Side-chain replacements in a minibinder against MraZ

A leucine sits on a surface loop of the transcriptional regulator MraZ from the Microgenomates group, offering a greasy side chain in a site bordered by arginines and a lysine. An 81-residue helical minibinder was modelled against this site and then varied. Every structure here was computed, and every gain, loss or lack of change is likewise an estimate, with no measurement behind it.

The target sequence: MVFYGEYIVSITTGGRVALPKKIRDGLTGGSVIITKGFGSCLAGYDKRDWENRANSLLDVSLLEKEEIEKRRILFSSTVYIDIDEQGRIVLPRGLRLFSSILKKVVIAGVGDHFEIWSLDRWELYIKEISSEEK

The starting binder: GEAEKQRTLKEMEAGIEEVDEAESKLERMKRRSGREEKMLREVQANRDLFQEAFYDLDEDDDPEAFKRYQKAYKRFKKAIQ

Folding the sequences together gives this model.
């Protein structure tokens, strides 16, 4: 499954956001895995792909504090979220606070997963990496 | 009523936009003094309080949410003076 494209979507009261059809087409079953991502975004995964990734991380010998801290953050922030009949998910408050999501998001495909960003944070991030490439 | 709730949410949203602008300005600085670093931390902390208060009113109809927002707003304005 490959996720790509950039979609601006509004969030309704209670944290409800419609997943674009192209994003939903990459998901098997009626749910999605959401976790904290890098750069104050959320990362969304297909359930099967997430389970394969999680198993791979658990098989790695962890001799370093930094790897344990990464696993702690990743697994403790992971939720399974049902997709409703209209293709919407409800983002929990804790994840919305972490990602600074209020009313508008960008859903961006990044290959093996997608990301959910507040619109403002996405724009800052894009400007920031464009400046660094100079 | 609902009309009043929506007006209150709109005021809180405007405050969130204010704090977002202040945070962006500080983050774009090439170098920040110790005072500016403290200012940035205060701005970020108040942003979180604004967002939580917004959710509390919008989703839970919490009658105390706007007071918490107003306290955070006063702290924010002091921090950026």
């Amino acid at each position: 499954m490959v996720f790509y494209g950039e979609y601006i979507v509004s969030i309704t009261t209670g944290g409800r956001v419609a997943l674009p059809k192209k994003i939903r087409d990459g998901l098997t079953g009626g749910s999605v895995i959401i976790t904290k991502g890098f750069g104050s975004c959320l990362a969304g995964y297909d359930k099967r792909d997430w389970e394969n990734r999680a198993n791979s991380l658990l098989d790695v010998s962890l001799l370093e504090k930094e790897e344990i801290e990464k696993r702690r953050i990743l697994f403790s922030s992971t939720v399974y979220i049902d997709i409703d009949e209209q293709g919407r998910i409800v983002l929990p408050r804790g994840l919305r606070l972490f990602s600074s999501i209020l009313k508008k998001v960008v859903i961006a495909g990044v290959g093996d997963h997608f990301e959910i960003w507040s619109l403002d944070r996405w724009e800052l991030y894009i400007k920031e990496i464009s400046s660094e490439e100079k | 009523g609902e009309a009043e709730k929506q007006r209150t949410l709109k005021e809180m949203e405007a405050g969130i936009e204010e704090v977002d602008e202040a945070e962006s300005k500080l983050e774009r600085m090439k170098r920040r003094s110790g005072r500016e670093e403290k200012m940035l931390r205060e701005v970020q902390a108040n942003r979180d309080l604004f967002q939580e208060a917004f959710y509390d009113l919008d989703e839970d109809d919490d009658p105390e949410a706007f007071k918490r927002y107003q306290k955070a707003y006063k702290r924010f304005k002091k921090a950026i003076q």

In the starting model, binder helix 1 met target L102, K103 and R121, while helix 2 ran past target S100, L97, R93 and R96 to the loop carrying T13 and G14. Each candidate was made from the current lead, initially the starting binder, and compared with it.

The first candidate combined E13N and D56E. Binder E13, on helix 1, had packed against target K103 and formed a salt bridge with it, while D56, on helix 2, paired with target R93. The combination was predicted to be very damaging, and no reliable complex emerged. Asparagine removes a charge and glutamate moves one outward, so either ion pair may have suffered.

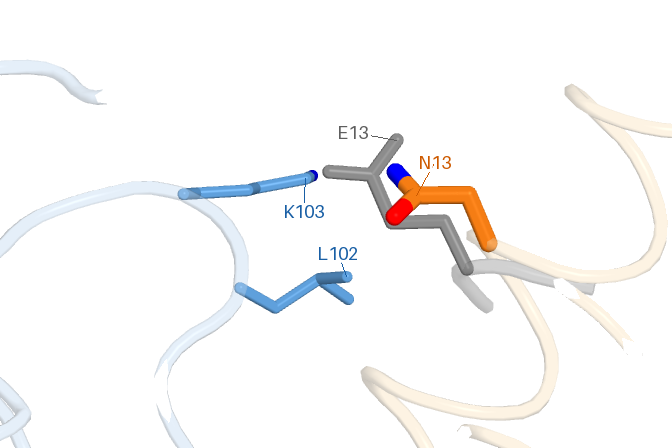
E13N near target L102 and K103, with the old side chain gray, the new one orange and target residues blue. Only one of the repeated predictions is pictured each time, with dashes for its possible hydrogen bonds; the text counts only contacts that most of the models share.

E52D and Y55A came next, both on helix 2. Binder E52 had rested against target L97, and Y55 had lain against target R93, with hydrogen bonds to that residue and to the backbone of target I101. This candidate scored far below the start and could not be placed with confidence. Loss of the tyrosine's ring and hydroxyl seems the likelier cause, though it was not tested separately.

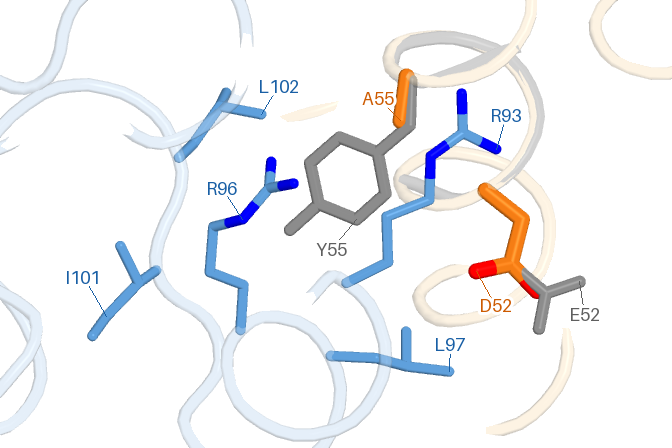
Y55A and E52D laid onto the earlier pose, with target R93, R96, L97, I101 and L102.

R47E reversed a charge on helix 2, where the arginine had hydrogen-bonded to target S100 while sitting near the similarly positive target R121. Predicted affinity was much lower, and the binding geometry became uncertain. An acid might have been expected to suit that neighbor, so the arginine's reach or its role within the binder presumably outweighed any repulsion.

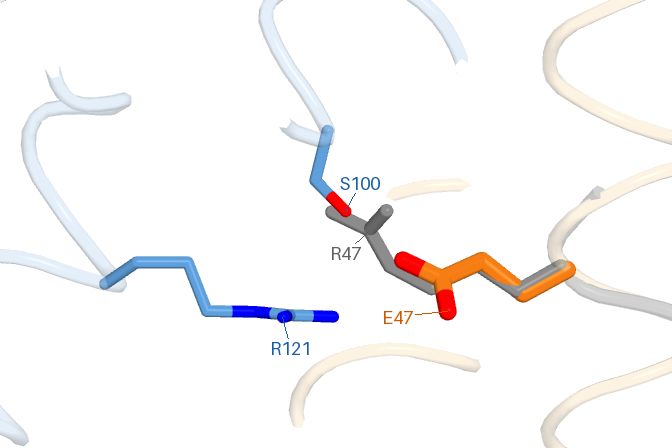
R47E superimposed on the earlier pose, beside target S100 and R121.

E17K and Q51V changed both helices. Binder E17 had made no consistent contact, and Q51 had leaned on target L97. The pair was computed to be strongly favorable and became the current lead. K17 now lay against target D120, and V51 touched target L97 and S100. Binder D20 gained a salt bridge to target R121, binder R28 reached target E128, and binder E13 moved from target K103 to L102. A compact hydrophobe beside leucine and a base beside aspartate both make chemical sense, but their contributions were not separated.

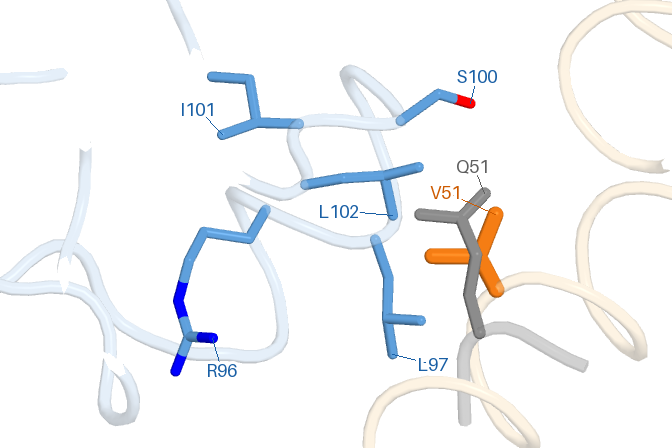
Q51V among target R96, L97, S100, I101 and L102.

In that lead, binder E13 touched target L102, and binder F54 covered target L102 and K103. Replacing them together, as E13D and F54L, was predicted to be highly deleterious. D13 sat near the like charge of target D120, and L54 kept target L102 but no longer reached K103. Repulsion and a smaller packing surface could both have contributed.

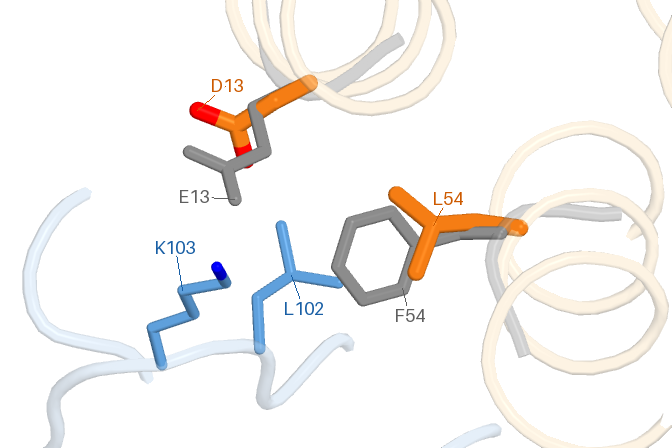
F54L and E13D beside target L102 and K103.

D56A and E59D altered the acidic end of helix 2. Binder D56 had paired with target R93, while E59 bridged target R93 and R96 and hydrogen-bonded to the G14 backbone. The candidate scored below the current lead. D59 held on to target G14 and R96, but neither replaced position kept its salt bridge to target R93. Binder E52 took up that arginine, apparently without making up the difference.

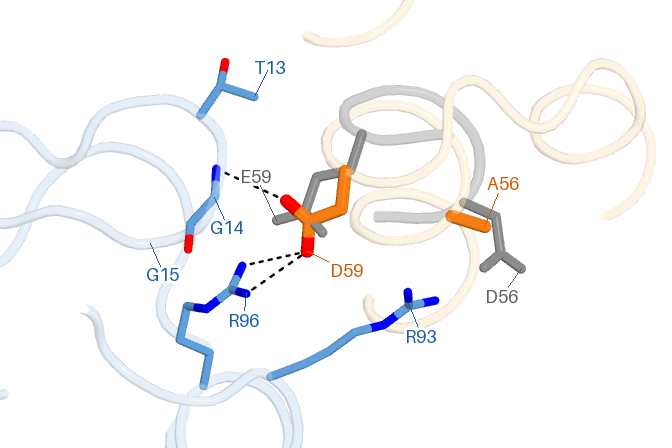
E59D and D56A with target T13, G14, G15, R93 and R96.

The next candidate carried E52L and F54Y. Binder E52 by now only grazed target R93 and L97, whereas F54 lay across target L102 and K103. Predicted affinity was higher, and both replacements were carried forward. L52 packed against target L97, and Y54 preserved the aromatic contacts. Binder D48 also met target L97, and Y55 gained hydrogen bonds involving target R93 and the R96 backbone. Better nonpolar cover for the target leucine is a plausible explanation, although the new tyrosine may share the credit.

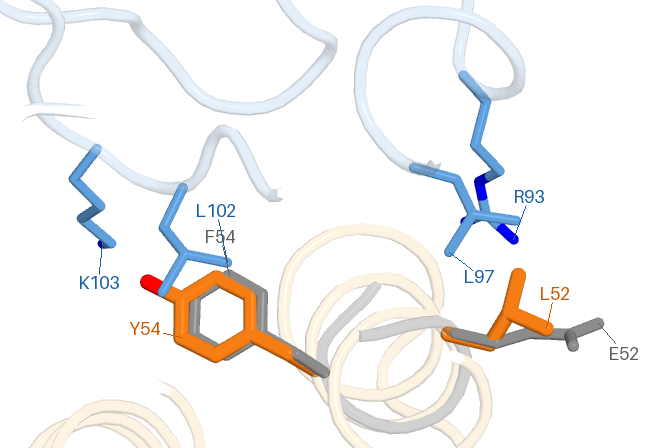
F54Y and E52L with target R93, L97, L102 and K103.

V51Y and E59Y put aromatic rings into helix 2. Binder V51 had fitted against target L97 and S100; E59 had touched target T13 and G14 and paired with R93 and R96. The result was computed to be very unfavorable. Y51 extended to target L102, and Y59 met target G14, G15, R96 and the L102 backbone. However, the glutamate's salt bridges were gone, and binder E13, K17 and E21 lost their packing, suggesting that the added bulk disturbed the seating of helix 1.

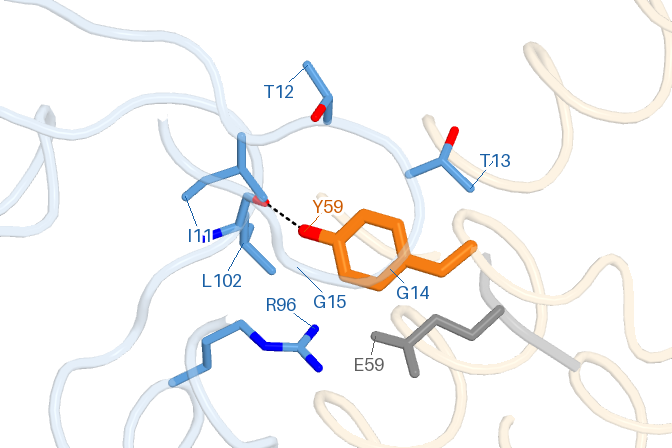
E59Y near the target stretch from I11 to G15, with target R96 and L102.

Binder D48 and L52, both in contact with target L97, were trimmed by D48A and L52A. Predicted affinity fell far below that of the current lead. A48 made no lasting contact and A52 merely brushed the target, while binder Y55 lost hydrogen bonds to target R93 and L97. Uncovering the target leucine probably loosened the neighboring interactions too.

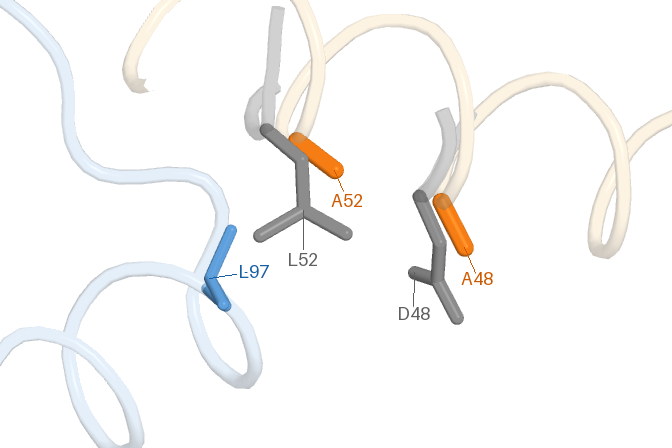
L52A and D48A around target L97.

E13Q exchanged an acid for an amide where helix 1 touched target L102. It was predicted to be neutral and was not kept. Q13 retained that packing, while binder S24 gained contact with target L124 and binder K17 left target D120. The charge at binder position 13 therefore seemed dispensable in this lead. Length may matter more, although the shorter asparagine and aspartate had only appeared alongside other replacements.

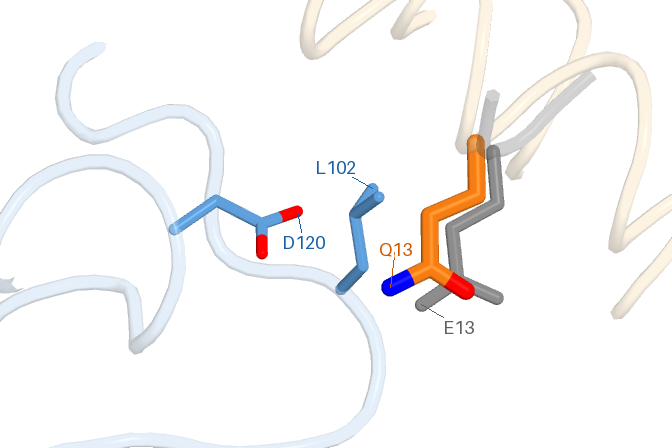
E13Q with target L102 and D120.

R47A and D48V replaced adjacent helix 2 residues, the first hydrogen-bonded to target S100 and the second resting on target L97. This pair was predicted to be severely damaging, and the model settled on no convincing arrangement. Together with R47E, that pointed to a need for the arginine, though valine's modest helix propensity may have added to the cost.

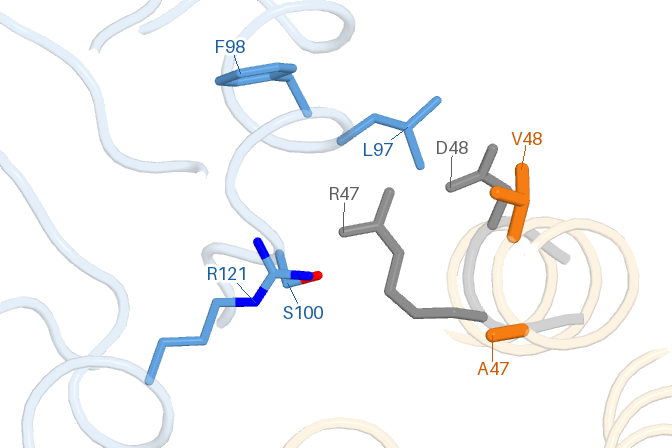
D48V and R47A laid onto the earlier pose, with target L97, F98, S100 and R121.

E23P replaced a helix 1 glutamate that had formed a salt bridge with target R121. It scored below the current lead. P23 had no stable partner on the target, although binder R28 gained an ion pair with target E132. Proline both removes the charge and interrupts helical hydrogen bonding, and either could explain the decline.

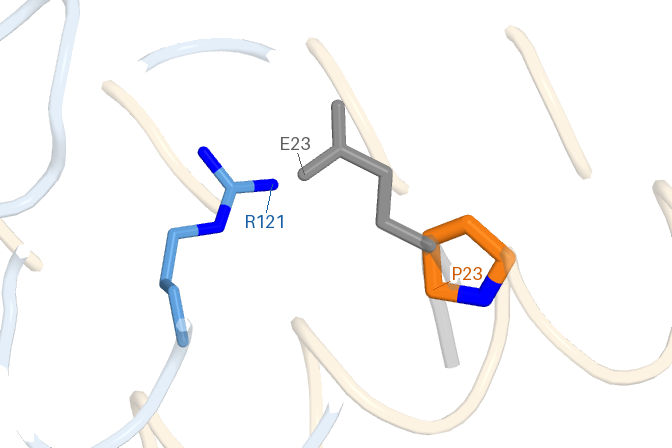
E23P beside target R121.

One turn away, D20L replaced an aspartate that had packed against target R121 and paired with its charge. The replacement was predicted to be advantageous and joined the current lead. L20 lay against target S100 and R121, while binder R47 gave up its hydrogen bond to S100. Arginine has a long aliphatic stem, and covering it may have been worth more than another ion pair when binder E23 already supplied one. The result also suggested that the value of binder R47 lay beyond that hydrogen bond, in something the contacts did not reveal.

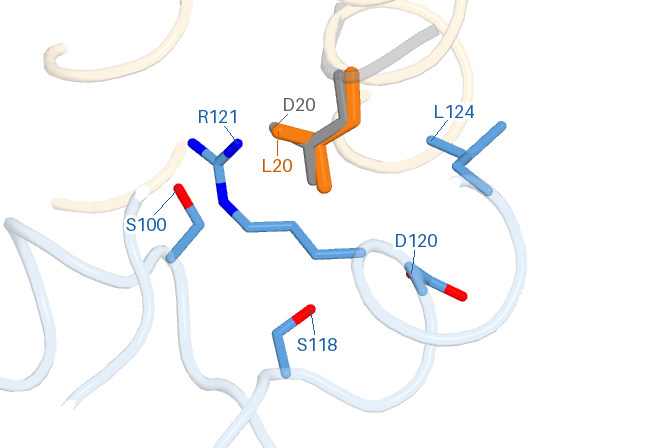
D20L among target S100, S118, D120, R121 and L124.

D48A was then paired with L52K, again changing binder residues that rested on target L97. This was computed to be unfavorable. A48 lost steady contact, K52 scarcely reached the leucine, and binder Y55 lost its hydrogen bond to the target L97 backbone. As with the double alanine, poorer packing on that leucine was the likely problem, and a lysine is also an awkward neighbor for the target's nearby arginines.

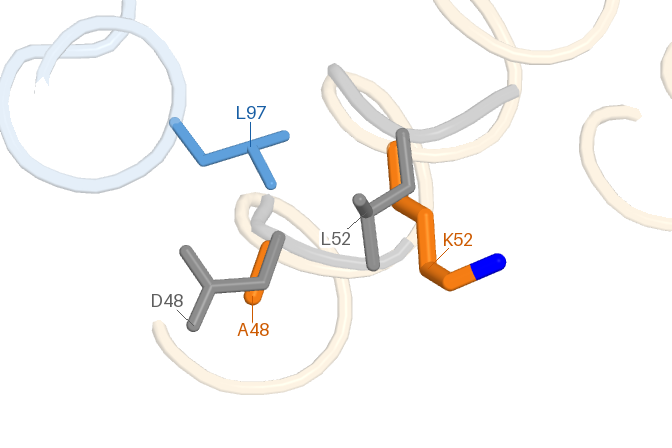
L52K and D48A next to target L97.

E23A and E59W removed an acid from each helix. Binder E23 had paired with target R121, and E59 had paired with target R96 while touching T13 and G14. The candidate scored far below the current lead. W59 packed against target T13 and R96, but both ion pairs disappeared, as did the one between binder D60 and target R93. Aromatic surface appeared to be a poor substitute for charge pairing, although the loss cannot be assigned to either replacement alone.

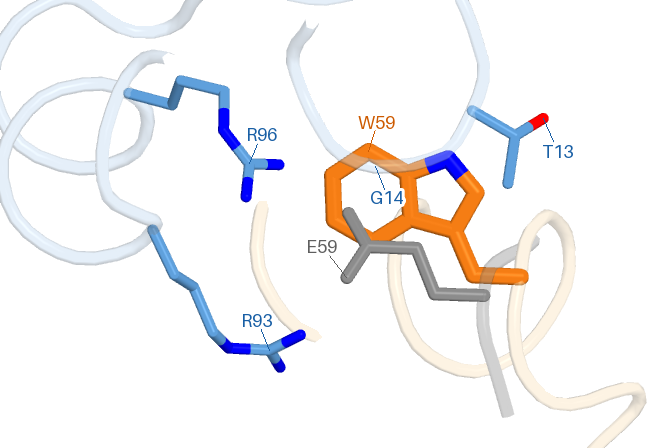
E59W with target T13, G14, R93 and R96.

K17G removed the helix 1 side chain that lay against target D120. It was predicted to be tolerated, with essentially no change, and the lysine stayed. G17 made only glancing contact with the aspartate, implying that the lysine's interaction contributed little in this lead.

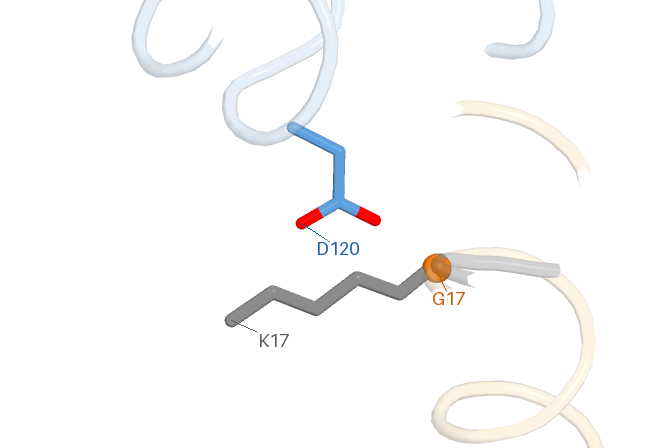
K17G opposite target D120.

K17Y put a large ring in place of the same lysine next to target D120. Predicted affinity was about level with that of the current lead, which was retained. Y17 touched both target D120 and L124, yet the added surface brought no evident benefit. The position behaved like a permissive edge of the interface.

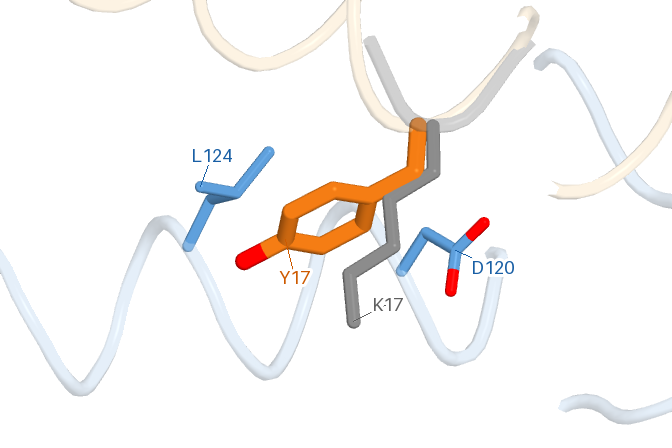
K17Y with target D120 and L124.

I16Y and D56P replaced a helix 1 isoleucine packed on target L102 and the helix 2 aspartate paired with target R93. Together they were predicted to be strongly deleterious. Y16 kept target L102 and hydrogen-bonded to S100, but binder E13, V51 and Y55 each lost some earlier packing, and P56 hardly reached target R93. Crowding by the ring, a strained helix and the missing salt bridge are all possible causes.

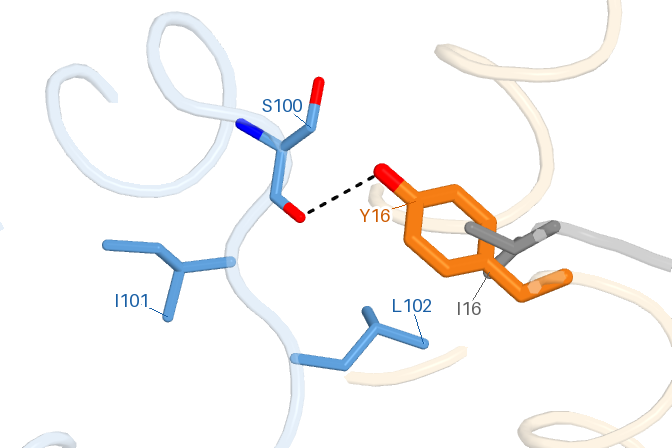
I16Y beside target S100, I101 and L102.

A53L enlarged a helix 2 residue that had no regular contact with the target. The effect was computed to be neutral, and the alanine was kept. L53 did not engage the target either, presumably because this position points away from the interface.

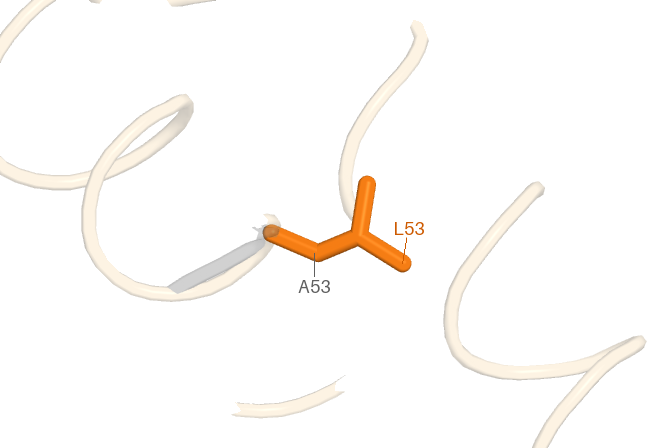
A53L on the binder, with no target residue near enough to be drawn.

The best design overall was the D20L candidate, which also carried E17K, Q51V, E52L and F54Y. It scored far above the start, and its interface was predicted with confidence.

Its sequence: GEAEKQRTLKEMEAGIKEVLEAESKLERMKRRSGREEKMLREVQANRDLFVLAYYDLDEDDDPEAFKRYQKAYKRFKKAIQ

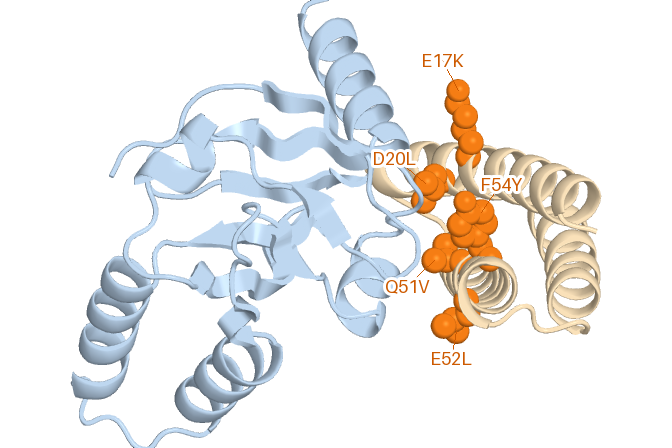
The whole final complex, with the target pale blue, the binder pale orange and side chains that differ from the start as orange spheres.

The predictions favor a binder that covers target L97, S100 and L102 with closely fitting, mostly nonpolar side chains. On the binder, that means a compact valine at 51, leucines at 20 and 52, isoleucine at 16 and an aromatic ring at 54, with D48 adding contact on target L97. Binder Y55 is favored at the center, where it both packs and hydrogen-bonds to the target backbone. Around this patch the models prefer acids facing the target's bases: binder E23 for target R121, binder D56 and D60 for target R93, binder E59 for target R96, and binder D58 for target K103. D58 and D60 were never varied, and many of the other preferences rest on paired replacements. Binder R47 is best kept, although its contacts do not explain why.

The predictions leave room at binder positions 17 and 53, and for glutamine at 13. They disfavored candidates that stripped the packing around target L97, shortened or removed the acids at binder 23, 56 or 59, introduced large rings at binder 16, 51 or 59, or placed proline in either interface helix.